Side-chain choices for an antibody Fv against a UPF0033 domain

The target was a UPF0033 domain-containing protein from Gammaproteobacteria. Its site was a mostly helical surface, with adjoining loops and a little strand, where hydrophobic side chains lay among polar and charged ones.

Target sequence: MSEIPSKIELDARGLSCPMPLLKLKQQLNCMQIGQWIEVKTTDPGSLRDFAAFTAMVGHIIHEQSEQDNEYLFIIEKRV

Starting Fv: VH: EVQLVESGGGLVKPGGSLRLSCAASGFTFSKSSMHWVRQTPEKRLEWVATIAPDGDSTYFPDSVKGRFTISRDNAKNSLYLQMNSLRAEDTAVYYCARQGYDDDDDVFYGMDVWGQGTTVTVSS VL: DIVMTQTPLSLSVTPGQPASISCKSSQRLDLSSVISMLNWYLQKPGQSPQLLIYYASTRASGVPDRFSGSGSGTDFTLKISRVEAEDVGVYYCMQDMYIEHTFGGGTKVEIK

Folding the sequences together gives this model.
């Protein structure tokens, strides 16, 4: 409760799998534990890829939504 | 020609300190993440430190965390490793290495350029 | 704590014959069904390491096509289809999935 997580933004719209996931992994590696990232994608494969990757590694997807053929993810770095 | 040149190695007693430098040329240093990797006398390679392009984020394994500090001076195209509280197990050849980066796809790949290394010996 | 285990520790190879090096990780390195975060480096005698393979199977620029990487999950292989004298050295795998990069113990390749 003493720290408020900060968000970082990653725009991966227009990219085909697996490029959005590779960019997410790279950005997460440069973040501190507890920081949040907002990711935008357009390839529906990102739904499967992000869920599988974050579950395997141990990050948390706090939000996942779709609007106007775009997908939005809010992900917290936990490891 | 992309080039990395380390310096500052030497003989130091346990508990001592040493500062390594890495001079970069032939590429845009300020856009590259940089690493220090060491090679022990047994020829094992160990990652030691990483620093982001702007110098704001740094990363270390538990074995050196709290003892080593990585820094950079983008105006001088220089990377540094400050090593404190040195131990015998820190004896190694220390390499600086550039994080490979594909500008077209904005993705990283392995450590694509390495210097020749500088030798650090920690001994009584 | 990702442990990278290479086998064999050393190889003696007749020039022109194939060589195969195994790297096993203690955790999965597959980022997706098509990309694994596993790199291979070669350190020739008296030189610093050089990048050979990234993403498990993609050759770095200038690397001859006799080098090939394969594998997924936790099991990875580097193959040299025909070993040449210039291929002598120590080969290292490295995981690039996490910020703490870890190397395998190395495999020495010699010509006999």
């Amino acid at each position: 409760m003493s720290e408020i997580p900060s968000k970082i933004e990653l725009d991966a719209r227009g990219l085909s799998c697996p490029m959005p996931l590779l960019k997410l992994k790279q950005q997460l590696n440069c973040m501190q534990i507890g920081q949040w990232i907002e990711v935008k994608t357009t390839d529906p494969g990102s739904l499967r890829d992000f869920a599988a990757f974050t579950a395997m590694v141990g990050h948390i997807i706090h939000e996942q939504s779709e609007q106007d053929n775009e997908y939005l993810f809010i992900i917290e770095k936990r490891v | 020609e992309v080039q990395l040149v380390e310096s500052g190695g030497g003989l130091v007693k346990p508990g001592g300190s040493l500062r390594l430098s890495c001079a970069a040329s032939g590429f845009t240093f300020s856009k590259s993440s940089m690493h220090w990797v060491r090679q022990t006398p047994e020829k094992r390679l160990e990652w030691v430190a990483t620093i982001a392009p702007d110098g704001d984020s740094t990363y270390f394994p538990d074995s050196v965390k709290g003892r080593f500090t990585i820094s950079r001076d983008n105006a001088k195209n220089s990377l540094y490793l400050q090593m404190n509280s040195l131990r015998a197990e820190d004896t190694a050849v220390y390499y600086c290495a550039r994080q490979g980066y594909d500008d077209d796809d904005d993705v990283f790949y392995g450590m694509d350029v390495w210097g020749q290394g500088t030798t650090v010996t920690v001994s009584s | 704590d990702i442990v990278m285990t290479q086998t064999p520790l050393s190889l003696s190879v007749t020039p022109g014959q194939p060589a195969s090096i195994s790297c096993k990780s203690s955790q999965r390195l597959d980022l997706s069904s098509v990309i694994s975060m596993l790199n291979w480096y070669l350190q020739k005698p008296g030189q610093s390491p050089q990048l050979l393979i990234y993403y498990a199977s993609t050759r770095a620029s200038g690397v001859p096509d006799r080098f090939s990487g394969s594998g997924s999950g936790t099991d990875f292989t580097l193959k040299i289809s025909r070993v040449e004298a210039e291929d002598v050295g120590v080969y290292y795998c490295m995981q690039d999935m996490y910020i703490e990069h870890t190397f395998g113990g190395g495999t020495k390749v010699e010509i006999k």

Binder residues carry the prefix VH or VL, and those without one belong to the target. Numbering is sequential along each chain and follows no antibody scheme. All structures and outcomes were computed, and none was measured in an experiment.

In the starting model, CDR-H3 lay across M19, L22, K23 and Q26, while CDR-H2 reached C30. CDR-L1 covered P18, L21, L22, K25 and F53, CDR-L2 touched L22, and CDR-L3 met K25, N29, F53 and V57. Each round edited the current lead, meaning the best design so far, and was judged against it.

In round 1, given VH F108L/VL V34E, the variant was expected to fall short of the starting design in binding. VH F108 had rested against Q26 and hydrogen-bonded to it through the backbone, while VL V34 had touched P18. The variant could not be placed reliably, so its contacts were unknown. A charged glutamate may have suited the nonpolar proline ring poorly, but the two edits were not separated.

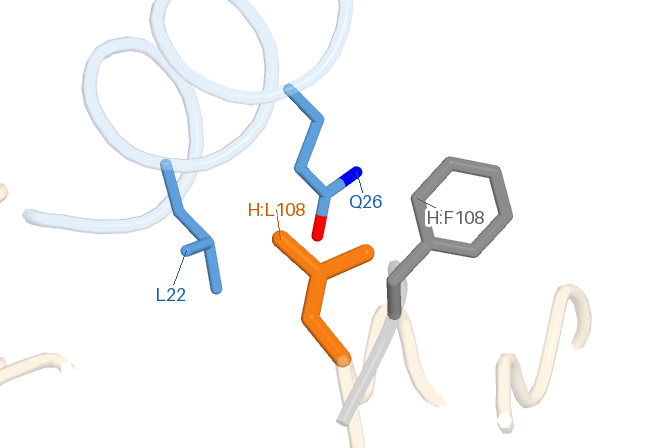
VH F108L near target L22 and Q26, laid onto the earlier pose, with the old side chain gray, the new one orange and target residues blue. Dashes in these pictures mark polar contacts in a single prediction; the description keeps to bonds found in a majority of the models.

In round 2, the predicted effect of VL L31F on binding was a reduction. The leucine, in CDR-L1, had nestled among L21, L22, K25 and F53, and no dependable pose emerged with phenylalanine. Both residues are hydrophobic, so the likelier difficulty was fitting a larger, rigid ring into that space.

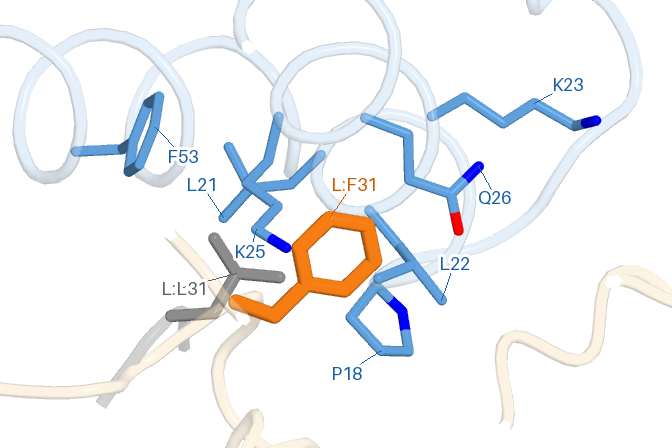
VL L31F overlaid on the earlier pose, with target residues including L21, L22, K25 and F53.

The VH M34L/VL L31F variant of round 3 lost predicted affinity. VH M34, in CDR-H1, had made no consistent contact with the target, and the new complex was again uncertain. Since VL L31F had been unfavorable alone, the simplest reading was that the VH edit did not rescue it.

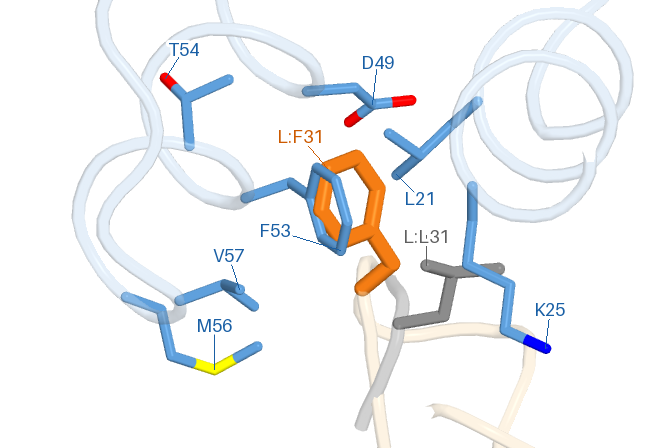
VL L31F superimposed on the earlier pose, near target L21, K25, D49, F53 and M56.

Round 4 brought VH V107A/VL L31V, and the variant was expected to bind less well than the current lead, still the starting design. VH V107, in CDR-H3, had lain against M19, L22, K23 and Q26, next to the patch covered by VL L31. Both edits shortened hydrophobic side chains and may have left gaps, although no trustworthy pose was available to confirm this.

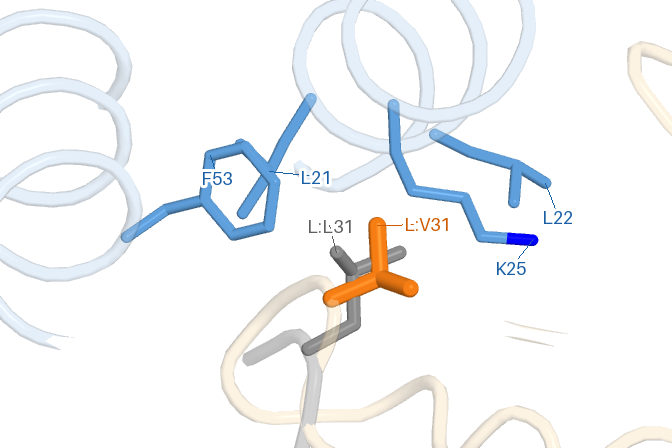
VL L31V set on the earlier pose among target L21, L22, K25 and F53.

In round 5, the computed effect of VL M97L on binding was a large improvement. In CDR-L3, the methionine had touched F53, whereas the leucine lay against M56. Across the interface, VH P53 gained contact with C30 and VH Y59 formed a hydrogen bond to K77. Leucine is branched and less flexible than methionine, and it may have seated the whole Fv more favorably. This variant became the current lead.

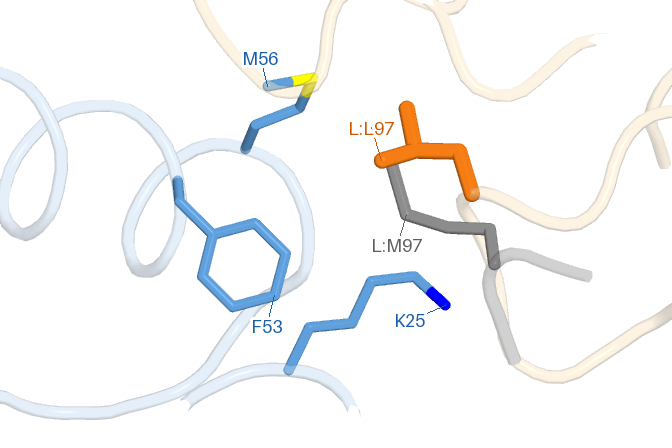
VL M97L with target K25, F53 and M56.

The VH S57A/VL I35L variant of round 6 gained predicted affinity. In CDR-H2, the serine had hydrogen-bonded to the backbone of C30 and M31, and the alanine instead made a nonpolar contact with C30. In CDR-L1, the leucine kept the isoleucine's contact with P18 and also reached L22, perhaps because it branches farther from the backbone. Better packing may have outweighed the lost hydrogen bonds, but neither edit could be credited alone. Both were carried forward.

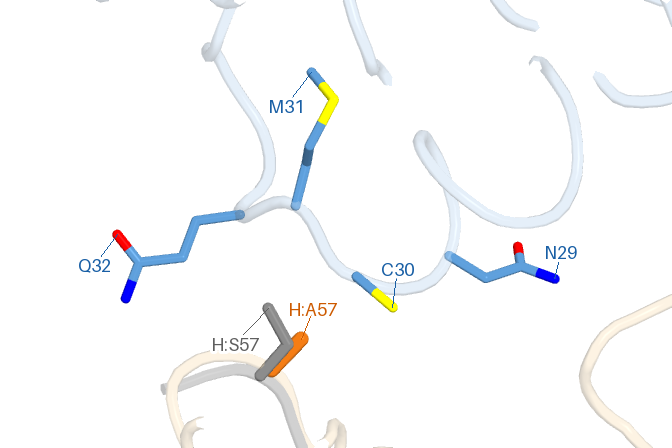
VH S57A beside target N29, C30, M31 and Q32.

Given VH D56G/VH F108T, the round 7 variant was expected to surpass the current lead in binding. The glycine preserved a backbone hydrogen bond to Q32, which needed no aspartate side chain. The threonine gave up the phenylalanine's packing against Q26 and C30, kept the backbone bond to Q26 and added a side-chain hydrogen bond to it, a natural pairing of hydroxyl and amide. Elsewhere, VH Y59 gained a bond to the M31 backbone and packing against K77, VL M37 settled against K25, and VH V107 lost touch with K23. The pair shared the credit and entered the current lead.

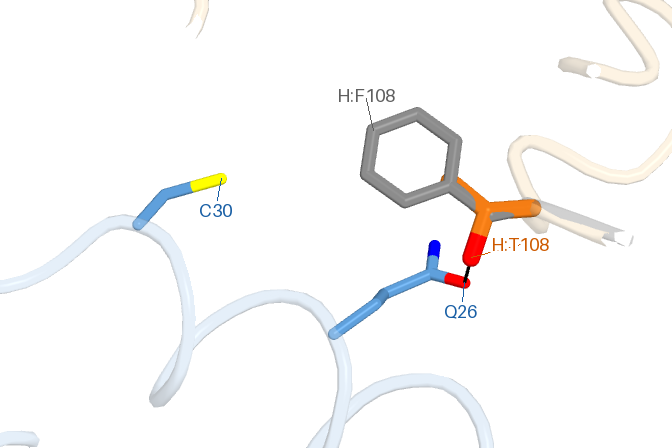
VH F108T with target Q26 and C30.

In round 8, the modelled effect of VH A52W/VL Y98M on binding was a large reduction. Each new residue kept its predecessor's partner, C30 for the tryptophan and V57 for the methionine, and VL D96 gained a salt bridge with K25. In CDR-H2, however, VH G56 lost its bond to Q32, VH A57 left C30, and VH Y59 no longer leaned on N29. This suggested that the bulky tryptophan had displaced its own loop, though the VL edit may have contributed.

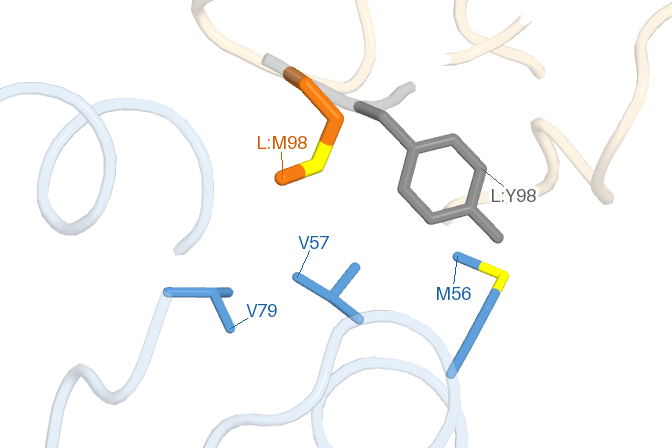
VL Y98M near target M56, V57 and V79.

The VL V34G variant of round 9 lost a great deal of predicted affinity. The valine had covered P18, and with glycine the model found no convincing placement. Removing the side chain probably gave up that nonpolar contact and may also have loosened CDR-L1.

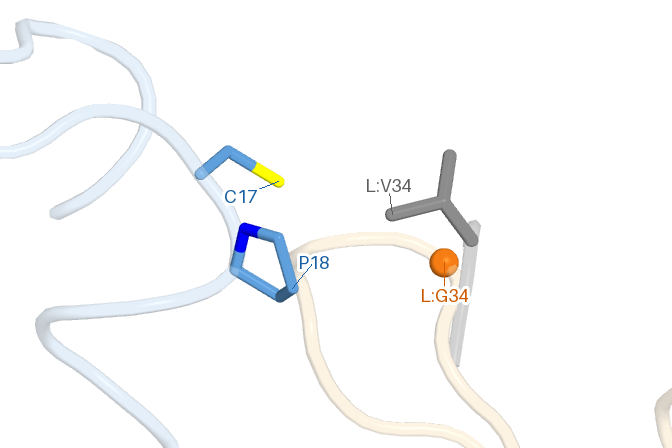
VL V34G laid onto the earlier pose beside target C17 and P18.

In round 10, given VH A52I, the variant was expected to fall far short of the current lead in binding. The alanine had touched only C30, whereas the isoleucine also reached M31 and Q32, and VH Y59 picked up packing and a backbone hydrogen bond at V79. Lost were the bond from VH G56 to Q32, the contact of VH A57 with C30, and the bond from VH Y59 to the N29 backbone. As in round 8, added bulk seemed to disturb the loop: a residue can touch more of the target at its neighbors' expense.

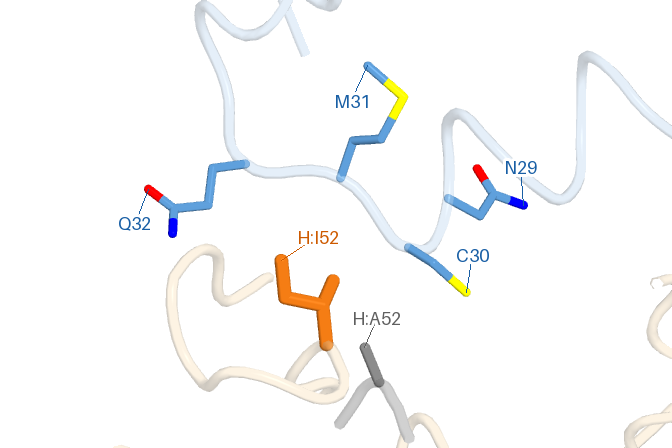
VH A52I with target N29, C30, M31 and Q32.

In round 11, the predicted effect of VH T108W on binding was roughly neutral. The tryptophan traded the threonine's side-chain hydrogen bond for packing against Q26 and C30, while VH V107 lost contact with Q26. The backbone bond to Q26 persisted, which may explain why such different side chains were tolerated. The current lead kept its threonine.

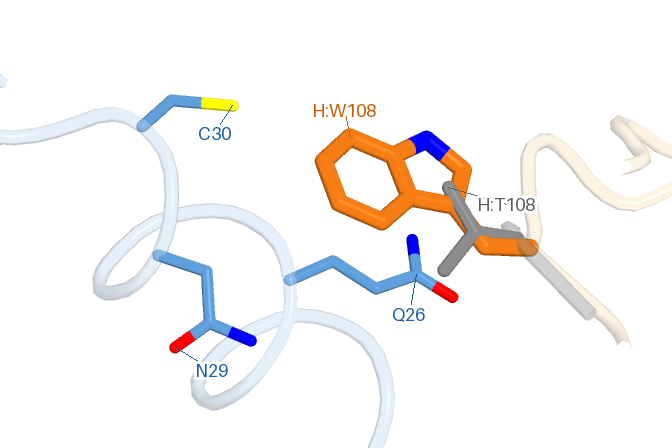
VH T108W near target Q26, N29 and C30.

The VH A52W/VL L97Q variant of round 12 suffered a large loss of computed affinity. The alanine had met C30 and the leucine M56, but the variant's pose was too uncertain to read. A polar amide may have been a poor partner for M56, although the tryptophan, already suspect, might have accounted for the loss by itself.

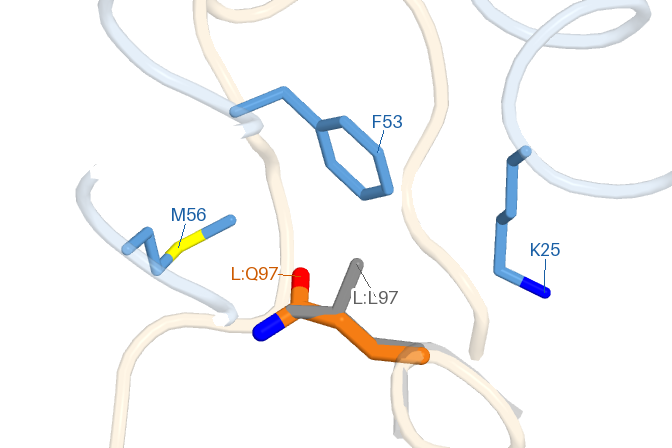
VL L97Q overlaid on the earlier pose with target K25, F53 and M56.

With VH V107Y/VL M37G, the round 13 variant was expected to bind far less well than the current lead. The valine had fitted against M19, L22 and Q26, and the methionine, in CDR-L1, against L22 and K25. No reliable arrangement was obtained. Crowding by the tyrosine and a cavity left by the glycine were both plausible causes, each bordering L22.

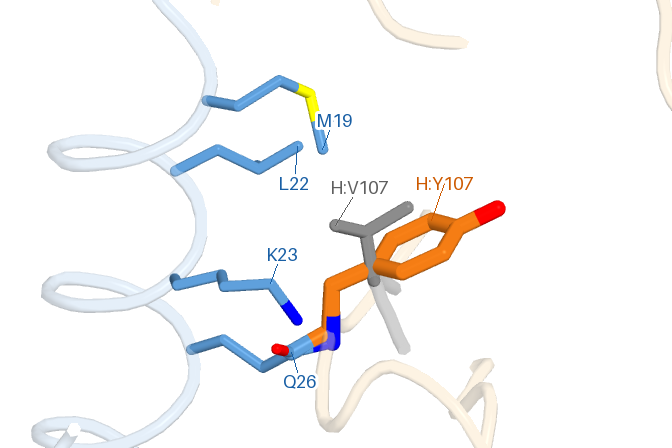
VH V107Y among target M19, L22, K23 and Q26.

In round 14, the modelled effect of VL D30E/VL Y55L on binding was a reduction. Aspartate and glutamate alike only grazed M56, and the leucine in CDR-L2 kept the tyrosine's contact with L22. The losses lay in the other chain, where VH A57, VH Y59 and VH D105 stopped packing against C30, K77 and M19 respectively, although VH Y109 reached Q26. The edited residues' own contacts did not explain the result.

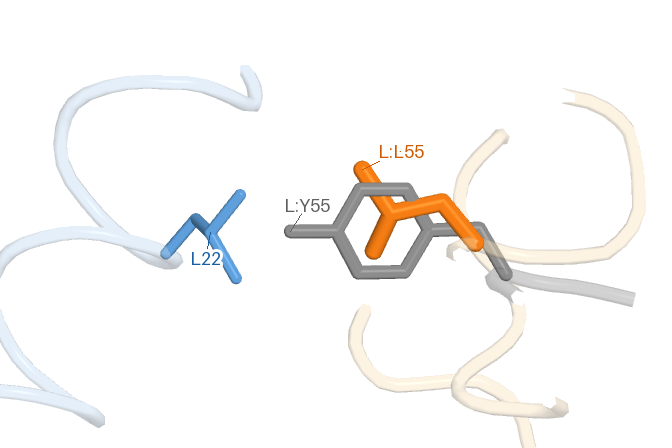
VL Y55L beside target L22.

The VH D106W/VH V107H variant of round 15 lost predicted affinity. The aspartate had made backbone hydrogen bonds to K23 and Q26, whereas the tryptophan merely lay against K23. The histidine retained M19 but not the valine's contacts with L22 and Q26. On either side, VH D105 lost its backbone bond to K23 and VH T108 its bonds to Q26, suggesting that the larger pair had pushed CDR-H3 out of alignment with the helix.

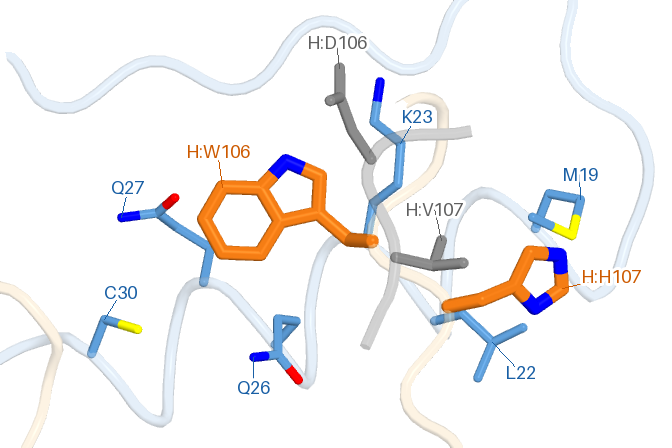
VH D106W/VH V107H with target M19, L22, K23, Q26, Q27 and C30.

The best design overall was the lead from round 7, which carried VH D56G/VH S57A/VH F108T and VL I35L/VL M97L. It was predicted to bind far better than the start, and its interface was modelled with confidence.

Final Fv: VH: EVQLVESGGGLVKPGGSLRLSCAASGFTFSKSSMHWVRQTPEKRLEWVATIAPDGGATYFPDSVKGRFTISRDNAKNSLYLQMNSLRAEDTAVYYCARQGYDDDDDVTYGMDVWGQGTTVTVSS VL: DIVMTQTPLSLSVTPGQPASISCKSSQRLDLSSVLSMLNWYLQKPGQSPQLLIYYASTRASGVPDRFSGSGSGTDFTLKISRVEAEDVGVYYCMQDLYIEHTFGGGTKVEIK

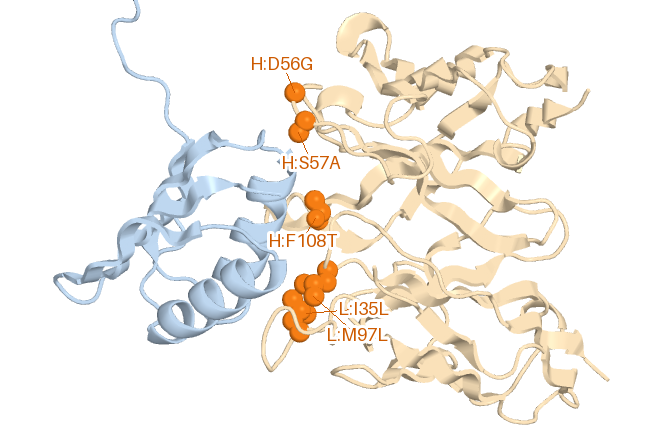
The whole final complex, with the target pale blue, the binder pale orange and the side chains that differ from the start as orange spheres.

Over the target's hydrophobic surface, the predictions favored medium-sized nonpolar side chains: VL L31 among L21, L22, K25 and F53, VL V34 on P18, and VL L97 on M56. Single edits supported those choices, while the case for VL L35, VL M37 and VH V107 around L22 rested on paired edits and modelled contacts. Along K23 and Q26, the favored designs kept the backbone hydrogen bonds of VH D105, VH D106 and VH T108, with threonine and tryptophan serving about equally at the last of these. Near C30 and Q32, the models preferred small residues, VH A52, VH G56 and VH A57, with VH Y59 hydrogen-bonding to N29, M31 and K77.

The predictions argued most directly against bulk at VH 52, phenylalanine at VL 31 and glycine at VL 34. Less certainly, they disfavored charged or polar residues facing P18 and M56 from VL 34 and VL 97, and large rings at VH 106 and VH 107. Overall, they favored close-fitting side chains that left the neighboring loop contacts intact.